# Reshaping a minibinder for an Enterococcus nucleotidase

The target is a nucleotidase from Enterococcus.

Target sequence: MEIIAIDIDGTLTGNELECQLYSKWLGRKIKPSELTDYDVTKVLGMTKEFEKLKWLENAFYFYKNVEIDEIATKKIMEIASGYDHVIIMTKRFGWSSTVTSEWLDTHNIRYDKLVCTNEYSKMLFLDAYGITGIVEDNPYLTREIKNCRKGIKTYLVERPYNSVDDCDVYIKGSF

Starting binder: MTRRERMRFLELARAEFEQSYAKLKRELRRTDDPEEKKHIRESLRKRKLLIKIVRKAIRRLRREGR

Predicted complex (target, then binder):
């Protein structure tokens, strides 16, 4: 049985609303090209505490309103059609399952199960759900999987903060 | 969002973080695998920081409402 896990934020979604929020919080124009590290606190001049607070305050708004990356999503759904089971696996907060499922339905994303890990490491979930493929934007996660879970095929959506070297399959996204 | 809606979401987040922190602590005591213990401890540290941040936000929002 082949089971694919698909991330939401940065994978099915673009950076437009994300950068609008960063621009508002920092008082200057932040472009997607400035997101050169997955951990934005390393490149945008904010502390981890500030970032966490702002995301806590704005998470519901973001989850409801974030734009889909149509180019990446089309390719991801084509890849997912080769799998027996599709799990949407996101680090979004546990309370977000309703707003998240509504977003997925609005954008016609076909899936069998939604798992909100509530900020827990996805590494804790891979074996429990029998994951054989994973689609992500996070190069730290795909590198760890390549090192520790070689039976899992890694797909990475191209973003300024990742590289073809961090995955088995590199997917073109919107810019 | 209104101040009331913001307070409601912050209180829900705090409650959920506190419940999951307690659940993770129980899981840590029942786990024998050193690598799994490592991931659980990292999650506990992150959750403790989130609880601190959300409590601070709630206190600030209560003061601003006076």
């Amino acid at each position: 049985m082949e089971i694919i896990a698909i991330d939401i934020d940065g994978t099915l979604t673009g950076n437009e609303l994300e950068c609008q929020l960063y621009s508002k919080w920092l008082g200057r124009k932040i472009k997607p090209s400035e997101l050169t590290d997955y951990d934005v606190t390393k490149v945008l001049g904010m502390t981890k505490e500030f970032e966490k607070l702002k995301w806590l305050e704005n998470a519901f708004y973001f989850y409801k309103n974030v734009e889909i990356d149509e180019i990446a999503t089309k390719k991801i759904m084509e890849i997912a059609s080769g799998y027996d089971h599709v799990i949407i696996m996101t680090k979004r907060f546990g309370w977000s399952s309703t707003v998240t499922s509504e977003w997925l339905d609005t954008h016609n994303i076909r899936y069998d199960k939604l798992v909100c890990t509530n900020e827990y490491s996805k590494m804790l979930f891979l074996d429990a759900y029998g994951i054989t493929g994973i689609v992500e934007d996070n190069p730290y996660l795909t590198r760890e999987i390549k090192n520790c879970r070689k039976g899992i095929k890694t797909y990475l959506v191209e973003r300024p903060y990742n590289s073809v070297d961090d995955c088995d399959v590199y997917i073109k996204g919107s810019f | 969002m209104t101040r009331r809606e913001r307070m409601r979401f912050l209180e829900l987040a705090r409650a959920e973080f506190e419940q999951s922190y307690a659940k993770l602590k129980r899981e840590l005591r029942r786990t024998d695998d050193p690598e799994e213990k490592k991931h659980i401890r990292e999650s506990l540290r992150k959750r403790k920081l989130l609880i601190k941040i959300v409590r601070k936000a709630i206190r600030r929002l209560r003061r601003e409402g006076r």

Every structure and outcome here is computed, so treat them as plausible predictions that no experiment has checked.

## Mutant 1: F17V, S43N

In the binder's first helix, Phe17 rests against the target's Leu56 and Phe93. In its second, Ser43 grazes target Tyr120, Ser121 and Leu124. With both swapped, predicted binding is weaker, and the starting design remains the incumbent, the best so far.

No reliable pose emerges, so the new contacts are unknown. Valine may be too short to cover the hydrophobic patch, but either swap could be responsible.

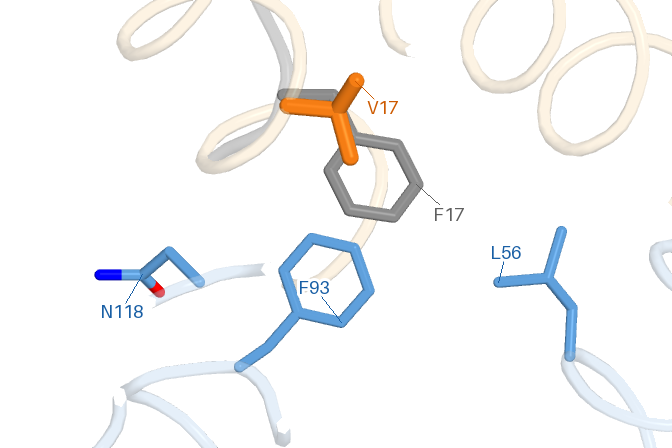
F17V beside target Leu56, Phe93 and Asn118, with the old side chain gray, the new one orange and target residues blue. Only one of the repeated predictions is pictured each time, with dashes for its possible hydrogen bonds; the text counts only contacts that most of the models share.

## Mutant 2: F17L, E36R, R47Y, I53P

Along with Phe17, this mutant replaces Glu36, which brushes target Leu124; Arg47, which meets target Tyr120 and hydrogen-bonds to the Asn118 backbone; and Ile53, nestled among target Glu49, Lys52, Leu53 and Leu56. It scores below the incumbent.

Again the binder cannot be placed with confidence. Proline is a natural suspect because it disrupts helices, though its effect is not isolated.

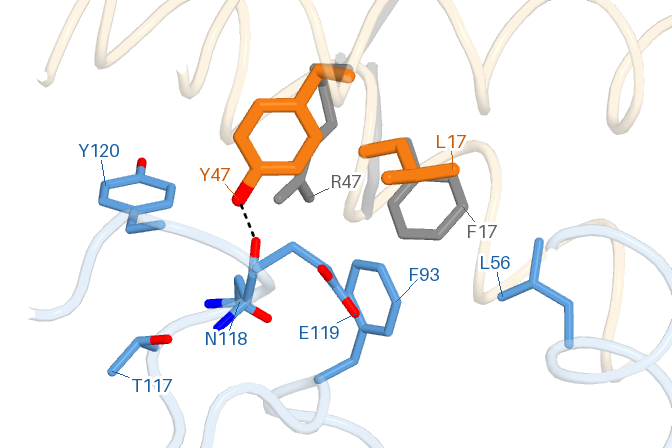
R47Y and F17L near target Leu56, Phe93, Asn118 and Tyr120.

## Mutant 3: L10F, K46M

Binder Leu10 has no steady partner, while Lys46 sits near another positive charge, the target's Lys91. The modelled interface improves greatly, and both swaps enter the incumbent.

Phe10 now reaches target Leu53 and Glu57, and Met46 lies against target Lys52. Elsewhere, binder Phe9 trades target Phe60 for Leu56, and His39 gains a hydrogen bond to target Ser121. Added packing and relief of charge repulsion could both contribute.

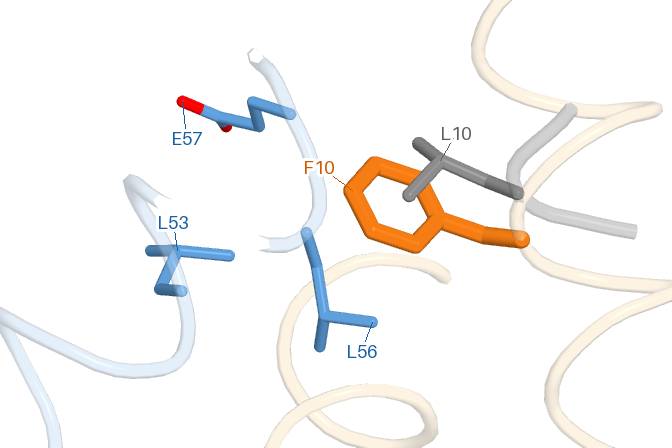
L10F with target Leu53, Leu56 and Glu57.

## Mutant 4: S20Q

Ser20, on the binder's first helix, only skims target Asn118 and Tyr120. Glutamine is superior by the score and is carried forward.

The longer side chain leans on the Tyr120 ring, which may help in this setting. Other contacts shift too: binder Leu50 moves from target Glu119 to Phe93, and Glu16 loses a hydrogen bond to target Asn118.

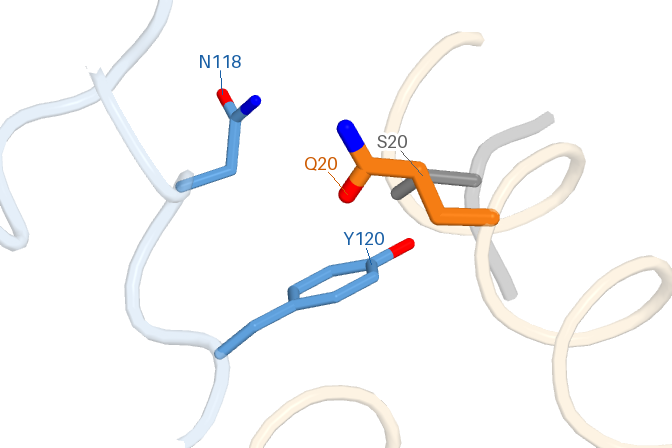
S20Q next to target Asn118 and Tyr120.

## Mutant 5: F10G, R47A, L50Y, K56E

In the incumbent, Phe10 touches target Leu53 and Glu57, Arg47 engages target Asn118 and Tyr120, Leu50 meets target Phe93, and Lys56 forms a salt bridge with target Glu49. Predicted binding is far weaker after these swaps.

Tyr50 packs broadly and hydrogen-bonds to target Glu119, but Gly10 and Glu56 lose steady contact, and Ala47 keeps only target Tyr120. Those losses probably outweigh anything tyrosine adds, and glycine may also loosen the helix.

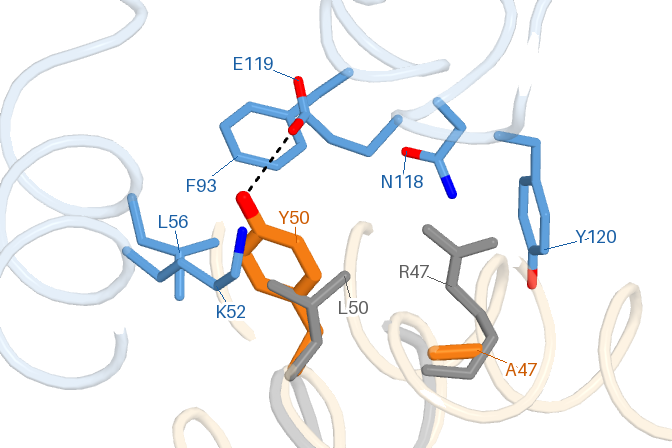
L50Y and R47A among target Lys52, Leu56, Phe93, Asn118, Glu119 and Tyr120.

## Mutant 6: F9L, E16N

Binder Phe9 lies against target Trp95, and Glu16 lightly contacts target Trp95 and Asn118. The mutant scores far below the incumbent.

Leu9 still reaches Trp95 and adds target Phe60, while Asn16 just brushes Trp95. An aromatic ring may suit the tryptophan better than leucine does, but the contacts do not explain so large a drop.

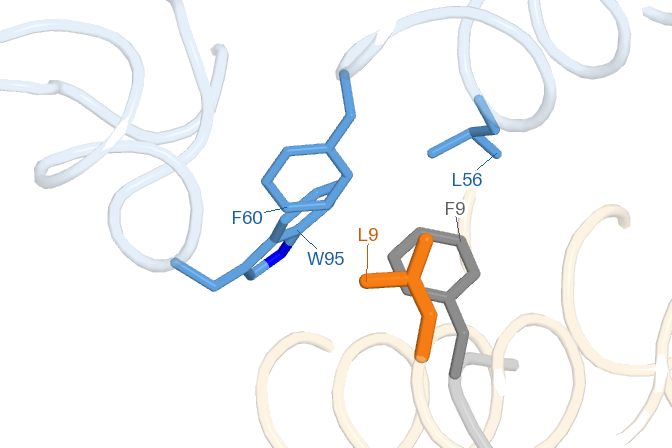
F9L with target Leu56, Phe60 and Trp95.

## Mutant 7: E16N, Q20S, E35Q, R47Q

Binder Glu16 skims target Trp95 and Asn118. Gln20 and Arg47 both lean on target Tyr120, with Arg47 also bonding to the Asn118 backbone. Glu35 touches target Cys148 and pairs with Arg149, but lies near the target's like-charged Glu144. Predicted binding is stronger, and all four swaps join the incumbent.

Asn16 now rests on Trp95 and hydrogen-bonds to Asn118. The restored Ser20 hydrogen-bonds to Tyr120, Gln47 keeps the backbone bond, and Gln35 leaves the interface. Shorter polar side chains may let the target loop settle more snugly. Since serine lost to glutamine earlier, its value seems to depend on its neighbors.

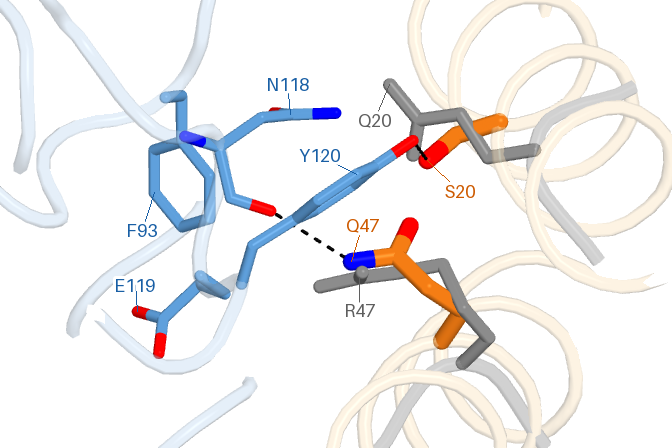
R47Q and Q20S beside target Phe93, Asn118, Glu119 and Tyr120.

## Mutant 8: F9V, I40L, L50K, A57Q

Binder Phe9 spans target Leu56 and Trp95, Ile40 meets target Leu124, Leu50 touches target Glu119, and Ala57 grazes target Leu53. This combination is far inferior by the score.

There is no trustworthy pose to inspect. Losing the ring at position 9 and putting a charge at position 50 are both plausible costs.

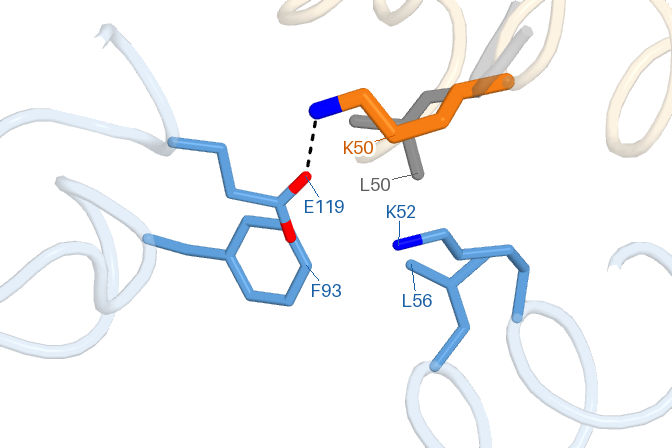
L50K near target Lys52, Leu56, Phe93 and Glu119.

## Mutant 9: R6Q, K56L

The binder's Arg6 and Lys56 form salt bridges with target Glu57 and Glu49, respectively. With the two replaced, the modelled interface deteriorates.

Neither Gln6 nor Leu56 finds a steady partner, suggesting that charge pairing along this target helix is useful.

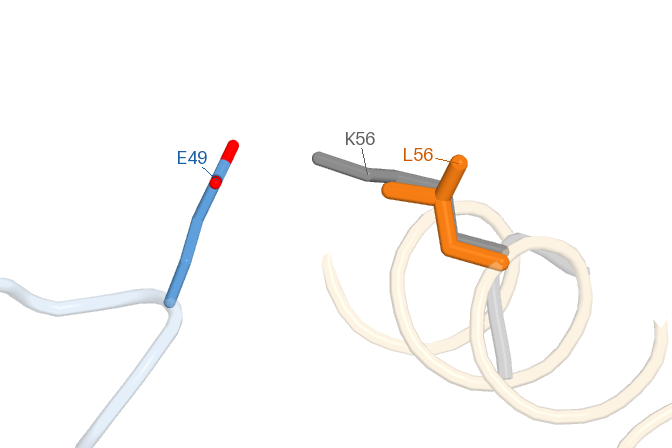
K56L and target Glu49.

## Mutant 10: R6K, K23N, L24V, L50K

Binder Arg6 pairs with target Glu57, and Leu50 sits against target Glu119. Leu24 rests on target Tyr120, which binder Lys23 only brushes. The swaps leave predicted binding much weaker.

Lys6 touches Glu57 without the salt bridge, Asn23 loses contact, and Val24 stays on Tyr120. Lys50 gains a salt bridge to Glu119 but approaches the target's positive Lys52. Binder Phe9 and Phe17 both lose target Leu56, so repulsion and disturbed packing may outweigh the new bond.

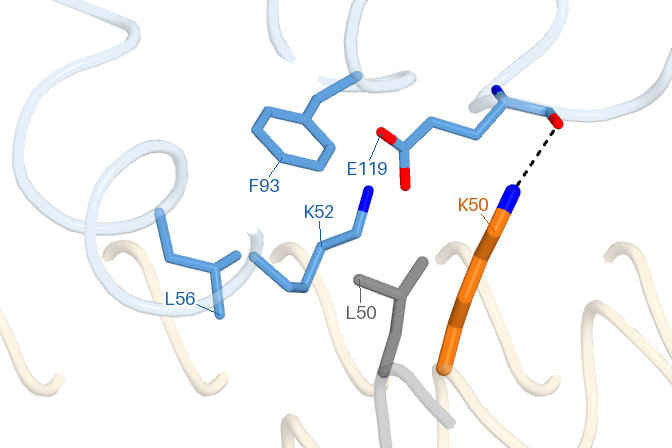
L50K amid target Lys52, Leu56, Phe93 and Glu119.

## Mutant 11: K23H

Binder Lys23 makes glancing contact with target Tyr120. Histidine scores about level with it, so the incumbent stays.

His23 hydrogen-bonds to Tyr120. Such a bond may do little more than replace one with water.

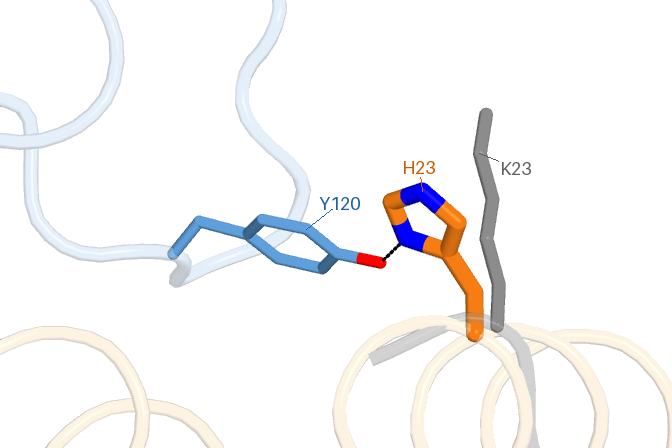
K23H beside target Tyr120.

## Mutant 12: F9W, F10A, M46F, A57L

Binder Phe9 covers target Leu56 and Trp95, and Met46 lies along target Lys52 and Glu119. Phe10 presses on target Leu53, which binder Ala57 skims. The modelled interface deteriorates sharply.

Trp9 keeps only Trp95, Ala10 loses contact, and Phe46 merely grazes Glu119. Binder Leu57 and Arg60 pick up target Glu57, apparently too little to repay the lost packing.

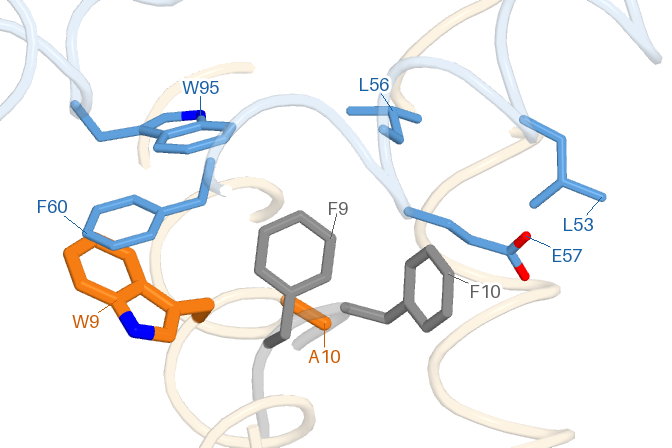
F9W and F10A with target Leu53, Leu56, Glu57, Phe60 and Trp95.

## Mutant 13: S20A, K23I, K38Q, E42Q

Binder Ser20 hydrogen-bonds to target Tyr120, with binder Lys23 just in reach of that ring. Lys38 forms a salt bridge with target Glu144, and Glu42 brushes target Ser121. Predicted binding is essentially unchanged, and the swaps are not kept.

Ala20 retains packing and a backbone hydrogen bond with Tyr120, while Ile23 and Gln42 remain marginal. The serine hydroxyl and the Lys38 salt bridge are gone and look dispensable, unless the swaps offset one another.

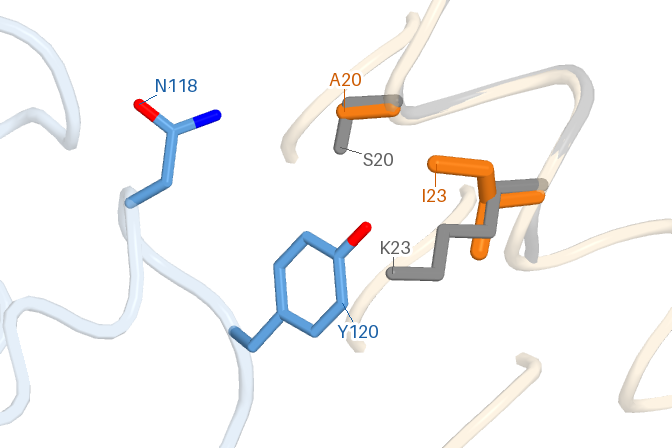
S20A and K23I near target Asn118 and Tyr120.

## Mutant 14: K56L

Binder Lys56, the partner of target Glu49, now changes alone. The result scores below the incumbent.

Leu56 makes no lasting contact. With no other swap involved, the missing salt bridge is the likely cause.

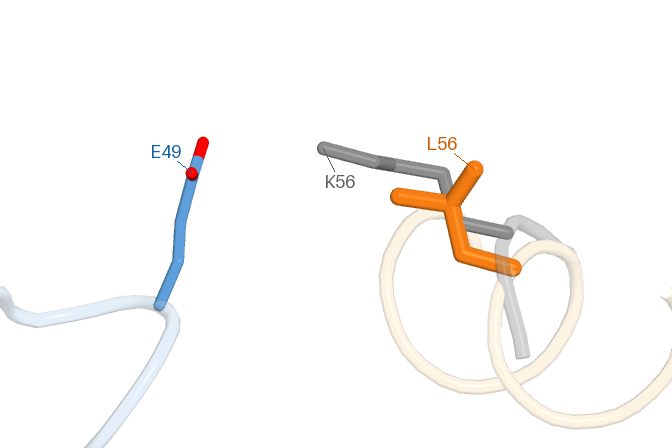
K56L opposite target Glu49.

## Mutant 15: R6P, S43E

Binder Arg6 pairs with target Glu57, while Ser43 tucks against target Tyr120 and hydrogen-bonds to the Ser121 backbone. By the score, this mutant is far inferior.

Pro6 touches target Phe60 instead, Glu43 has no steady contact, and binder Phe10 loses target Leu53. Proline may distort the first helix, and glutamate may be too large for serine's niche.

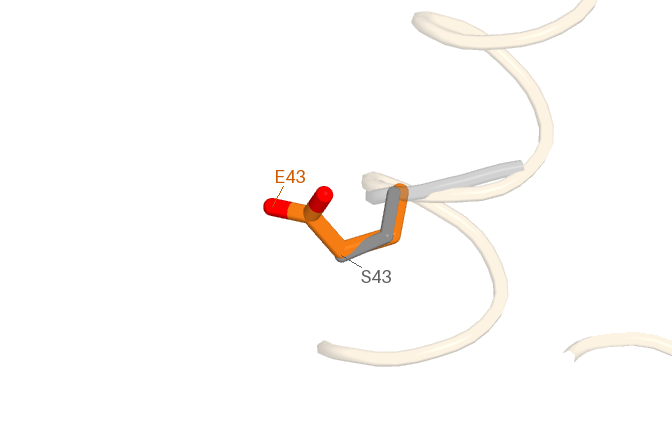
S43E, with the old binder laid onto the new pose and no target residue near enough to draw.

## Mutant 16: N16L

Binder Asn16 rests on target Trp95 and hydrogen-bonds to Asn118. Leucine scores about the same, leaving the incumbent in place.

Leu16 keeps Trp95 but gives up the hydrogen bond. Either that bond matters little, or hydrophobic contact makes up for it.

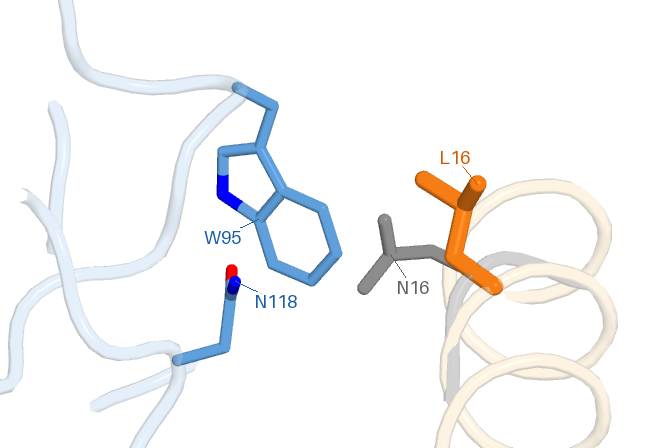
N16L with target Trp95 and Asn118.

## The final design and what the target wants

Mutant 7 is the overall best and scores far above the start. It carries L10F, E16N, E35Q, K46M and R47Q, with position 20 back at serine.

Final binder: MTRRERMRFFELARANFEQSYAKLKRELRRTDDPQEKKHIRESLRMQKLLIKIVRKAIRRLRREGR

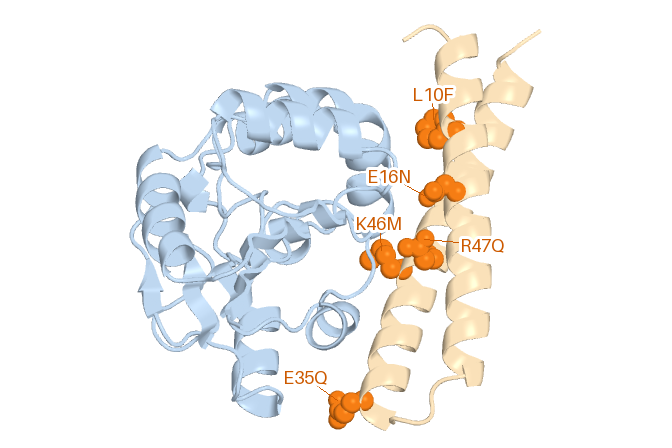
The final complex, with the target pale blue, the binder pale orange and side chains that differ from the start as orange spheres.

The predictions favor a first helix with phenylalanines at positions 9, 10 and 17, covering target Leu53, Leu56, Phe93 and Trp95. On the second helix, they favor nonpolar Met46, Leu50 and Ile53 around target Lys52 and Glu119. These preferences come from grouped swaps, so individual contributions remain uncertain.

Along the target loop from Asn118 to Ser121, the favored binder uses uncharged side chains: Asn16, Ser20, Ser43 and Gln47. Positions 16, 20 and 23 tolerate some variety. Positive charges suit the target's Glu49 and Glu57, with clearer evidence for binder Lys56 than for Arg6.

The predictions argue against shrinking the phenylalanines, putting proline in either helix, or placing lysine at 46 or 50 or glutamate at 43. An extra polar bond is no guarantee of a better score, especially when hydrophobic packing is lost along the way.